# Minibinder changes against a TetR-type HTH protein

The target is an HTH tetR-type domain-containing protein from Mycobacteriaceae.

Target: MPNDDWLVGGDRRRAAADRIYDAATDLIAHEGINQLDIDRLATLVHCSRATVYRYVGGKNDIRNVVVKRAAARIADSVRSAVENLSGRERVVAAIILSVQRIRADPLGQLMISSIHGGTQEVAWLADSPLLAGVASDLTGLAGGDPHAARWVVRVVLSLMYWPAESEDVERLMVEKFVAPVFAE

Starting binder, a 64-residue minibinder: NSFLILFLIFFFSELLKISLKDADEFVEFLVKNYGKDFANNIDLSDDKAIYELYKKFKKDKAKQ

The two are predicted to dock like this:
Amino acid sequence: MPNDDWLVGGDRRRAAADRIYDAATDLIAHEGINQLDIDRLATLVHCSRATVYRYVGGKNDIRNVVVKRAAARIADSVRSAVENLSGRERVVAAIILSVQRIRADPLGQLMISSIHGGTQEVAWLADSPLLAGVASDLTGLAGGDPHAARWVVRVVLSLMYWPAESEDVERLMVEKFVAPVFAE
Amino acid sequence: NSFLILFLIFFFSELLKISLKDADEFVEFLVKNYGKDFANNIDLSDDKAIYELYKKFKKDKAKQ
């Protein structure tokens, strides 16, 4: 029988739920969002199915939390880094940190591997009004040339699809060859 | 949450077995019809509700 001694106390209860969510994140990242299985998850964290259901719910409940947690991790990291920046410095930071934080997140890596599904899929994302809106918000480019945010989206997708040799090279490329076209 | 929008495009593409183009258009439909905050309020555990919203999107798209 799985060992349930990690179910004691309020802080340990929250920590136990977090361990279940972390295991679910890794399972989805390695095998896909449809591969979440309560029995597999219970085995990975060494508890019963009943314990998983009691603390975090069913498969779809877990998926909801895991997706929202991933989005929040990335958003909190990038926004706090750029919110006090402006001009070219903010543009550089928004581009580079978005790429870096998406790569660092297990579910961000799943998104990157989905982009490798074909050139038509990349083309549609490059022209997404939703992604242009995200880029405009993070870079502070709202109210300017409407194509500026679209260009930023294409730069981000290019770096995700075709990483440079290192993050230092990517920063140099953005600082030298992308940022100068934007206002200081 | 701007990154939640990004994850929803990929999530719906995988959940509904549709292209990223169709998922992007579906999310645009949801923003248009339920507001910018729809992402914070959507319950991703309720597959039935998501499929019903997708059916509404498909009917709306077919009228164009």
């Amino acid at each position: 029988m799985p060992n349930d001694d990690w179910l004691v106390g309020g802080d340990r209860r929250r920590a136990a739920a977090d361990r279940i969510y972390d295991a679910a994140t890794d399972l989805i990242a390695h095998e896909g969002i449809n591969q979440l299985d309560i029995d597999r998850l219970a085995t990975l964290v060494h508890c019963s199915r009943a314990t998983v259901y009691r603390y975090v719910g069913g498969k779809n409940d877990i998926r909801n939390v895991v997706v929202k947690r991933a989005a929040a991790r990335i958003a909190d990291s990038v926004r706090s880094a750029v919110e006090n920046l402006s001009g070219r410095e903010r543009v550089v930071a928004a581009i580079i940190l978005s790429v870096q934080r998406i790569r660092a997140d297990p579910l961000g890596q799943l998104m990157i591997s989905s982009i490798h599904g074909g050139t038509q899929e990349v083309a549609w994302l490059a022209d997404s009004p939703l992604l242009a809106g995200v880029a405009s918000d993070l870079t502070g480019l709202a109210g300017g040339d409407p194509h500026a945010a679209r260009w930023v989206v294409r730069v981000v997708l290019s770096l995700m699809y075709w990483p440079a040799e290192s993050e230092d090279v990517e920063r140099l490329m953005v600082e030298k060859f992308v940022a100068p076209v934007f206002a200081e | 949450n701007s990154f939640l929008i990004l994850f929803l495009i990929f999530f719906f593409s995988e959940l509904l077995k549709i292209s990223l183009k169709d998922a992007d258009e579906f999310v645009e439909f949801l923003v248009k019809n339920y507001g910018k905050d729809f992402a914070n309020n959507i319950d991703l555990s309720d597959d039935k509700a998501i499929y019903e919203l997708y059916k509404k999107f498909k009917k709306d798209k077919a009228k164009q």

Every structure, contact and binding outcome below was computed; none of it was measured in an experiment.

## F3W + L20N

Field 'binding_change' for F3W + L20N: large predicted decrease, so the starting design remained the running best. Binder Phe3, in helix 1, had packed against the target's Ala71, Ile74, Ala75, Val78, Ile102 and Leu138. Binder Leu20, in helix 2, had packed on target Glu121. The model gave no reliable placement for the new pair, so their contacts can't be read. Tryptophan may be too bulky for the Phe3 site, and asparagine gives up greasy surface, but the two effects can't be separated here.

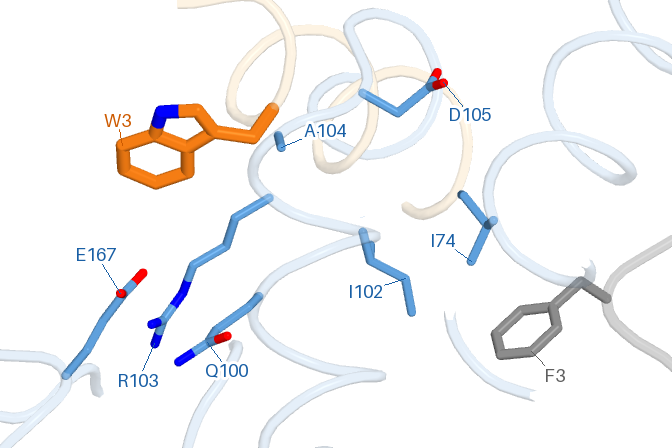
F3W modelled onto the earlier design's pose, with the old side chain in gray, the new one in orange and target residues including Ile74, Ile102 and Arg103 in blue. Throughout, dashed lines are the polar contacts of just the one model drawn; the text goes by what most predictions agree on, which may be fewer bonds.

## D24R

D24R was predicted to render the binder far less potent at binding the target than the running best, and it was not kept. Asp24 sits in the binder's helix 2, where it hydrogen-bonded to target Ser128. The arginine could not be placed with confidence. A likely reason is that a long, positively charged side chain is a poor replacement for a short, acidic one here.

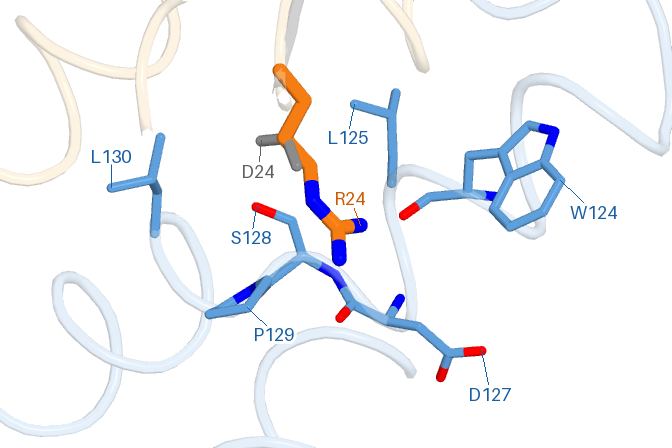
D24R modelled onto the earlier design's pose, near target residues Trp124, Ser128 and Leu130.

## F10L

F10L — predicted call: much worse. The running best stayed as it was. Binder Phe10, in helix 1, had packed on the target's Met111, Ser114 and Ile115. Leucine is also hydrophobic, but it is smaller and has no aromatic ring, which may leave this patch less well covered. Its own pose was too uncertain to show which contacts survived.

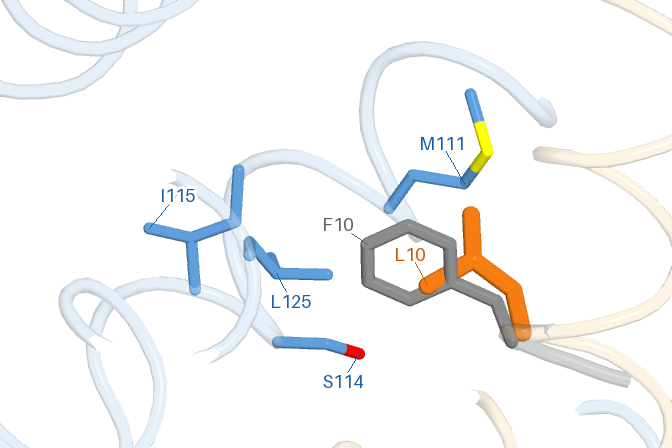
F10L modelled onto the earlier design's pose, near target residues Met111, Ser114, Ile115 and Leu125.

## F3L

Mutation: F3L | predicted binding call: weakened relative to the running best, so the starting design was retained. This change tested binder position 3 by itself. Phe3 filled a hydrophobic site formed by the target's Ala71, Ile74, Ala75, Val78, Ile102 and Leu138. Leucine keeps the greasy character but loses size and the ring, which probably fills the site less completely. Its placement was also unreliable.

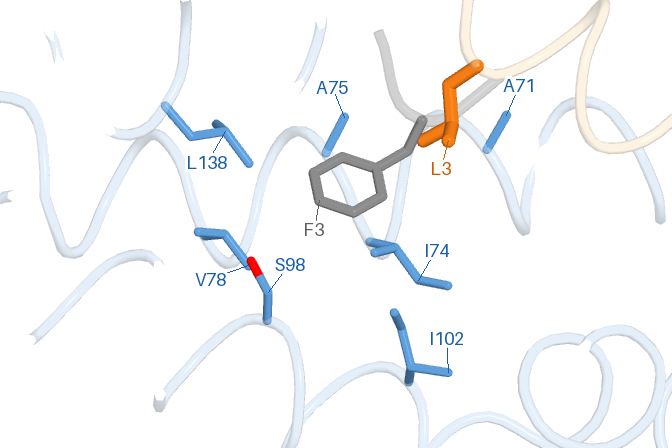
F3L near target residues Ala71, Ile74, Val78, Ile102 and Leu138.

## D24N

Field 'binding_change' for D24N: large predicted increase, and this design became the running best. Asn24 kept the hydrogen bond to target Ser128 that Asp24 had made, but without the negative charge. Elsewhere, binder Ser45 lost its hydrogen bond to and packing on target Asp61, and its backbone gained a hydrogen bond to target Asn60. These modest shifts don't account for so large a predicted gain.

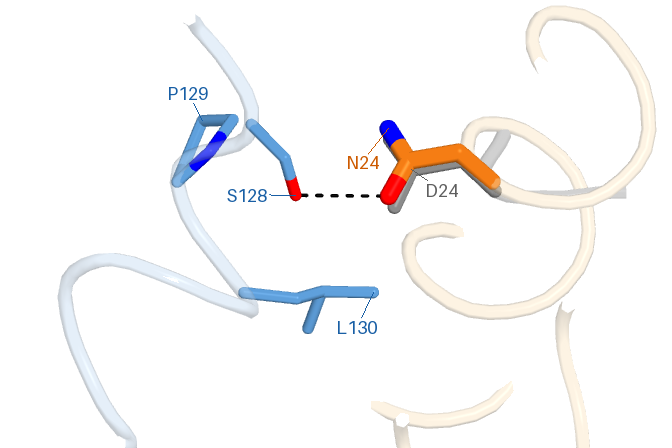
D24N near target residues Ser128, Pro129 and Leu130.

## F7W + L15Y

Together, F7W and L15Y were predicted to make the binder far less potent at binding the target than the running best, which still carried Asn24. Both binder positions are in helix 1. Phe7 had packed on target Val67, Ala70, Ala71, Ile74, Leu107 and Met111. Trp7 kept Ala71, Ile74 and Leu107 and picked up Gly108, but lost the rest. Leu15 had only grazed target Asn34 and Arg63, whereas Tyr15 packed on Arg63. Binder Phe11 also gained contact with Val67. The larger ring at position 7 may fit poorly, though the pairing leaves that unproven.

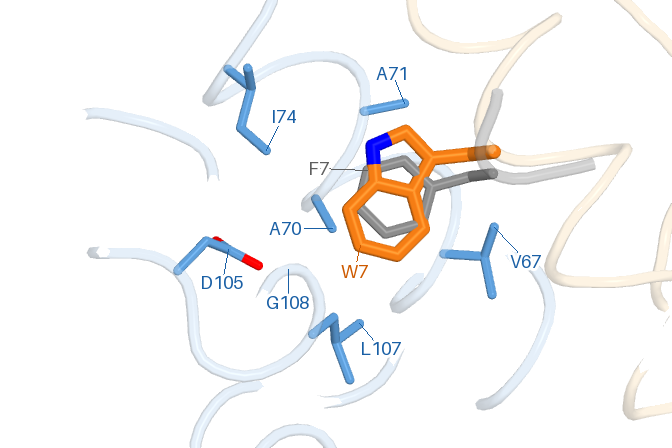
F7W near target residues Val67, Ala70, Ala71, Ile74 and Leu107.

## L4H

L4H — predicted call: much worse, and the change was dropped. Binder Leu4, in helix 1, had packed on target Lys68 and Ala71. Histidine is more polar, so it probably suits the hydrophobic side of this spot less well. No trustworthy pose emerged for it, so any replacement contacts remain unknown.

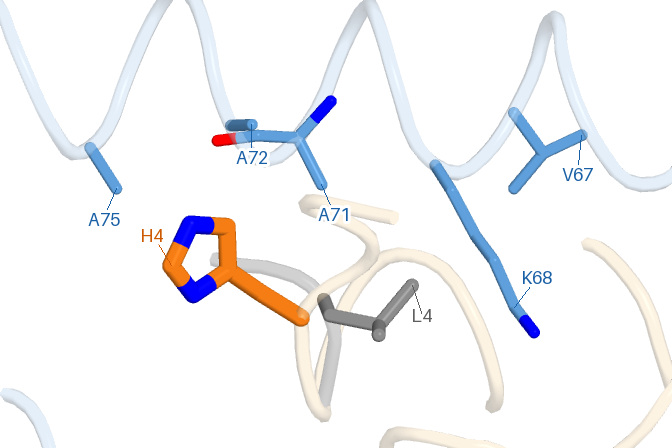
L4H modelled onto the earlier design's pose, near target residues Val67, Lys68, Ala71 and Ala72.

## F10W + K21R

Mutation: F10W + K21R | predicted binding call: improved relative to the running best. Both changes were carried forward, alongside Asn24. Binder Phe10 had packed on target Met111 and Ile115; Trp10 packed on Ile33, Leu110 and Met111. In helix 2, Arg21 packed on target Trp124 just as Lys21 had. Binder Leu44 lost its packing on Lys68. The larger aromatic surface at position 10 may have helped, but the two changes were never tested apart.

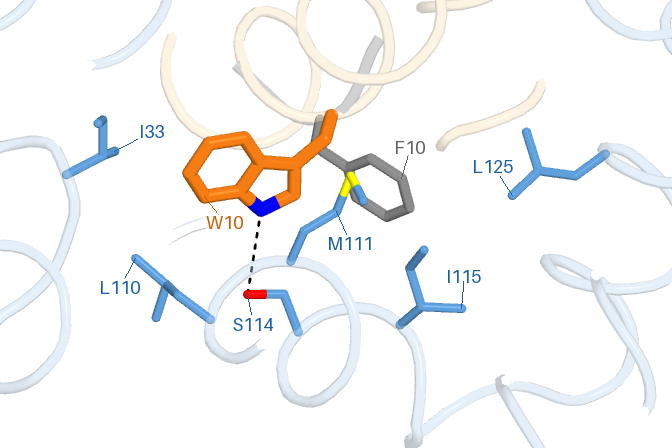
F10W near target residues Ile33, Leu110, Met111 and Ile115.

## F11V

Field 'binding_change' for F11V: essentially none predicted, and the running best kept Phe11. That helix 1 residue had packed on target Ile33 and Arg63, while Val11 packed on Val67 instead. Around it, binder Phe7 gained Val67, Trp10 gained Ser114 and Leu15 gained Arg63, but Ser45 lost its backbone hydrogen bond to Asn60. These gains and losses may roughly cancel.

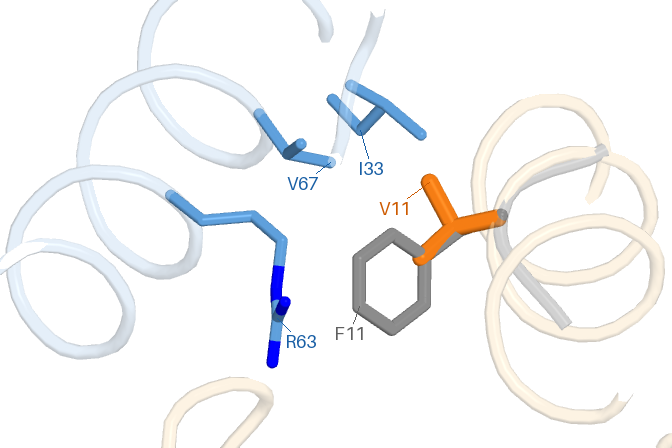
F11V near target residues Ile33, Arg63 and Val67.

## F11W + L20F

F11W with L20F was predicted to leave the binder far less potent at binding the target than the running best. Locally, nothing was lost: Trp11 kept target Ile33 and Arg63 and added Val67, while Phe20 kept Ile115 and Glu121, including its backbone hydrogen bond to Glu121, and added Leu125. Binder Phe7 also gained Val67. The losses were polar and lay elsewhere: the backbone hydrogen bonds from Leu44 to Arg63 and from Ser45 to Asn60, and the salt bridge between binder Asp47 and target Arg63. The added bulk may have cost those contacts, but neither change can be singled out.

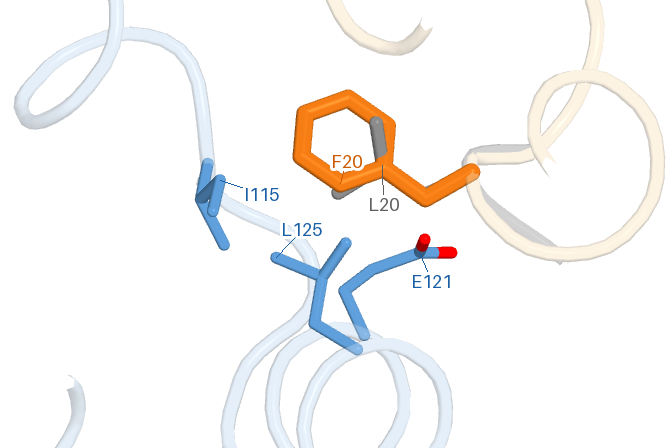
L20F near target residues Ile115, Glu121 and Leu125.

## L6A + E14Q

L6A + E14Q — predicted call: no real difference, so neither change was adopted. Both sit in the binder's helix 1. Leu6 had packed on target Met111 and Leu131, and the much smaller Ala6 made only slight contact with them. Gln14 still packed on Ile33, as Glu14 had. The lost leucine packing would suggest a penalty, and the contacts don't show what made up for it.

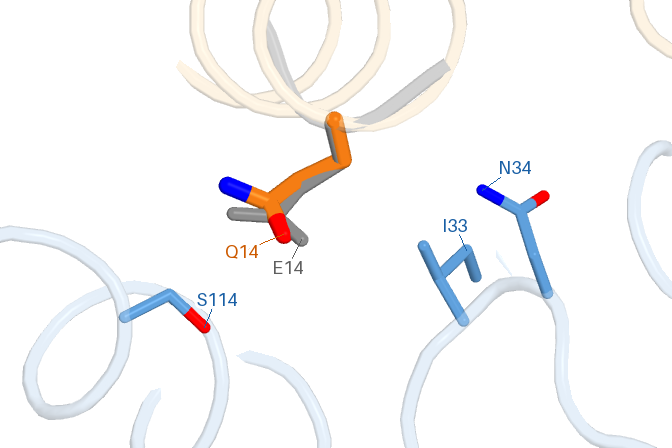
E14Q, from the design that also carried L6A, near target residues Ile33, Asn34 and Ser114.

## E14Q

Mutation: E14Q | predicted binding call: strongly weakened relative to the running best, which kept Glu14. Here Gln14 lost its packing on target Ile33 and only brushed Ser114. Binder Leu4 gained Lys68 and Ala72, and Phe7 gained Val67, but Phe3 lost Val78, Leu6 lost Leu131 and Phe7 lost Ala70. Losing the negative charge may matter, yet the same glutamine was tolerated alongside Ala6. The contacts don't resolve that discrepancy.

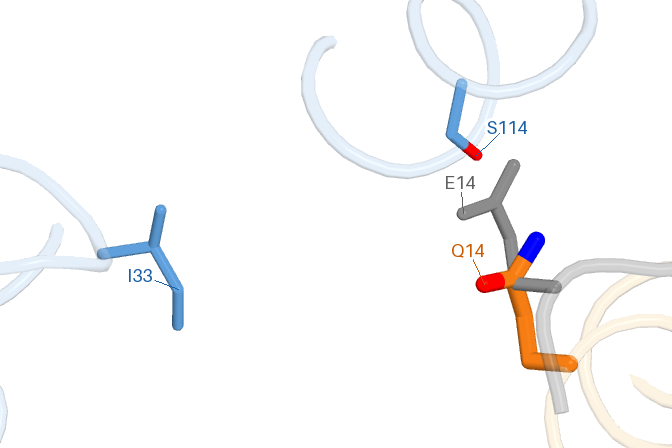
E14Q as a single change, near target residues Ile33 and Ser114.

## I5G

Field 'binding_change' for I5G: large predicted decrease, and Ile5 was retained. This helix 1 residue had packed on target Leu130. Glycine has no side chain with which to replace that hydrophobic contact, which is the likeliest reason for the drop. The model could not settle on a pose for it.

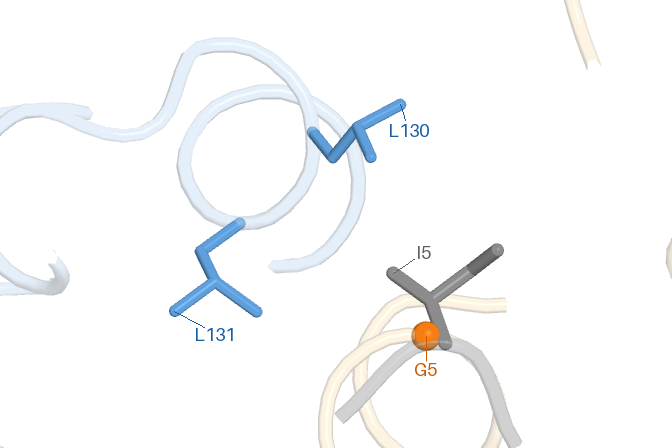
I5G modelled onto the earlier design's pose, near target residues Leu130 and Leu131.

## N1S + L44A

N1S and L44A together were predicted to render the binder far less potent at binding the target than the running best. Both positions are in loops. Asn1 had made only light contact with target Ala71, Ala72 and Ala75. Leu44 did more, packing on Asn64 and Val67 while its backbone hydrogen-bonded to Arg63 and Asn64. Alanine offers less hydrophobic surface, a plausible cause, but neither new residue was placed reliably and the pair was not split.

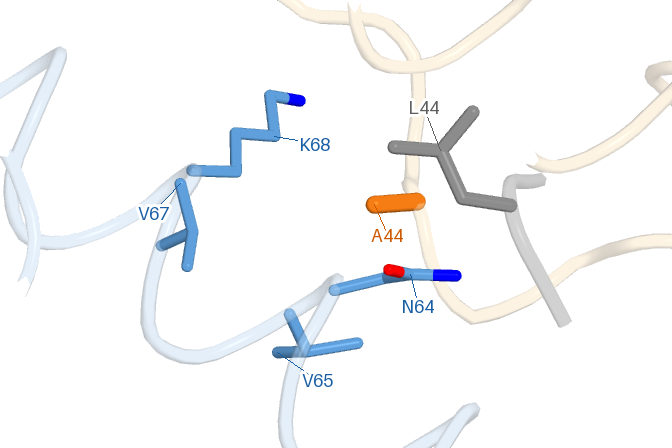
L44A near target residues Asn64, Val67 and Lys68.

## S45Q

S45Q — predicted call: much worse, so Ser45 stayed. This loop residue had packed on target Asn60 and hydrogen-bonded to it through its backbone. The side chain of Gln45 instead hydrogen-bonded to the backbone of target Val56 and packed on Asp61, and the whole binder shifted. Leu4 gained Ala72, and Phe7 gained Val67 and Lys68, but Phe3 lost Val78 and Leu138, and Leu6 lost Leu131. The longer side chain may simply be too large for this spot.

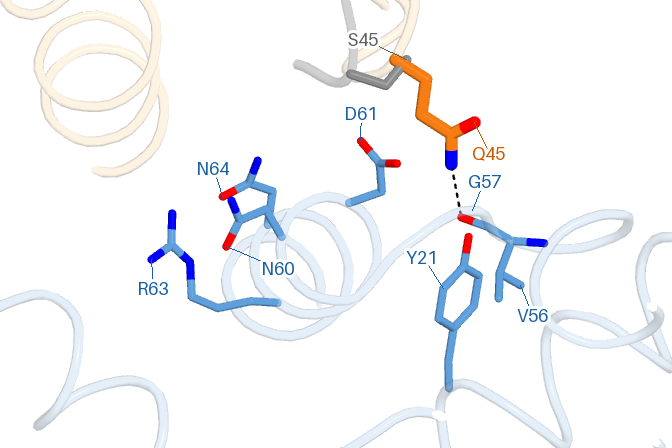
S45Q near target residues Val56, Asn60, Asp61 and Asn64.

## F7K + D47M

Mutation: F7K + D47M | predicted binding call: strongly weakened relative to the running best, and neither change was kept. Binder Phe7 had packed on target Ala70, Ala71, Ile74, Leu107, Gly108 and Met111. Asp47, in helix 4, had formed a salt bridge with target Arg63. Lysine puts a charge into a mostly hydrophobic site, and methionine can't form that salt bridge. Either could have hurt, and without a dependable pose their shares can't be told apart.

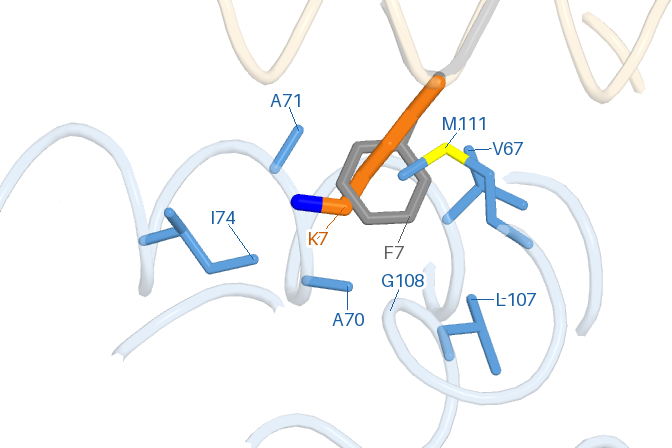
F7K modelled onto the earlier design's pose, near target residues Ala70, Ala71, Ile74, Leu107 and Met111.

## N24D

Field 'binding_change' for N24D: predicted increase, making this the running best. The change restored the original aspartate, now alongside Trp10 and Arg21. Both Asn24 and Asp24 hydrogen-bonded to and packed on target Ser128, so the contacts don't explain the gain. The preference had run the other way before Trp10 and Arg21 were present, which hints that it depends on the surrounding sequence.

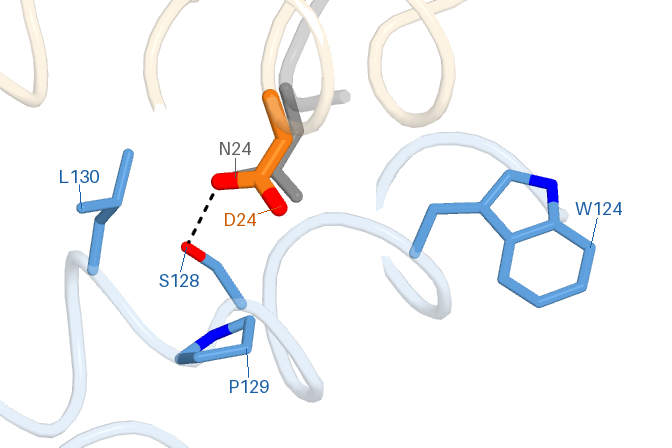
N24D near target residues Trp124, Ser128, Pro129 and Leu130.

## The final design

The last running best was the overall best, and it was predicted to bind far better than the starting design. It differs from that design only by F10W and K21R.

Final binder: NSFLILFLIWFFSELLKISLRDADEFVEFLVKNYGKDFANNIDLSDDKAIYELYKKFKKDKAKQ

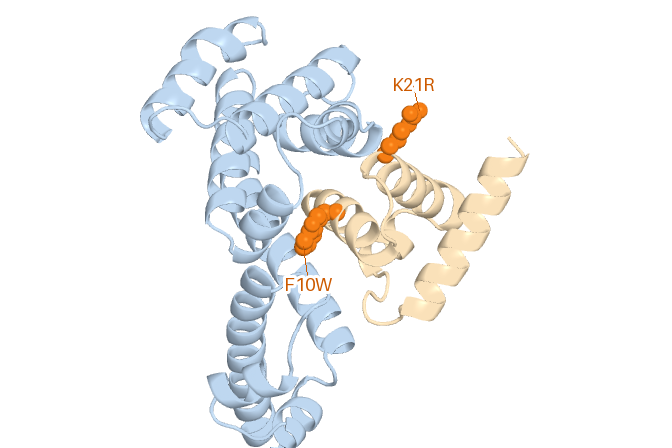
The whole final complex, with the target in pale blue, the binder in pale orange and the side chains that differ from the start as orange spheres.

## What this target wants from a binder

The predictions favor a hydrophobic helix 1. Position 3 is best supported as phenylalanine: leucine alone was predicted to be worse, and tryptophan failed as part of a pair. Position 10 favors a large aromatic, since leucine did badly and tryptophan appeared in an improved pair. Leu4 and Ile5 also look worth keeping, given the predicted cost of histidine and glycine there. Phe7 probably belongs with them, though both of its replacements came with a second change. Position 11 looks more forgiving, with valine predicted to match phenylalanine.

The polar positions need more care. Position 24 favors a short side chain that can hydrogen-bond to target Ser128; aspartate or asparagine may come out ahead depending on the rest of the binder, while arginine should be avoided. Ser45 is best left small. Glu14 is the safer choice, although glutamine was tolerated alongside L6A. Keeping Asp47 opposite target Arg63, and Leu44 against Asn64 and Val67, is sensible but less certain, because each was tested only in a pair. Arg21 is compatible with packing on Trp124, but its own contribution is unknown.

Above all, the predictions warn against putting polar or charged groups into the hydrophobic face of helix 1, and against judging a change by its local contacts alone.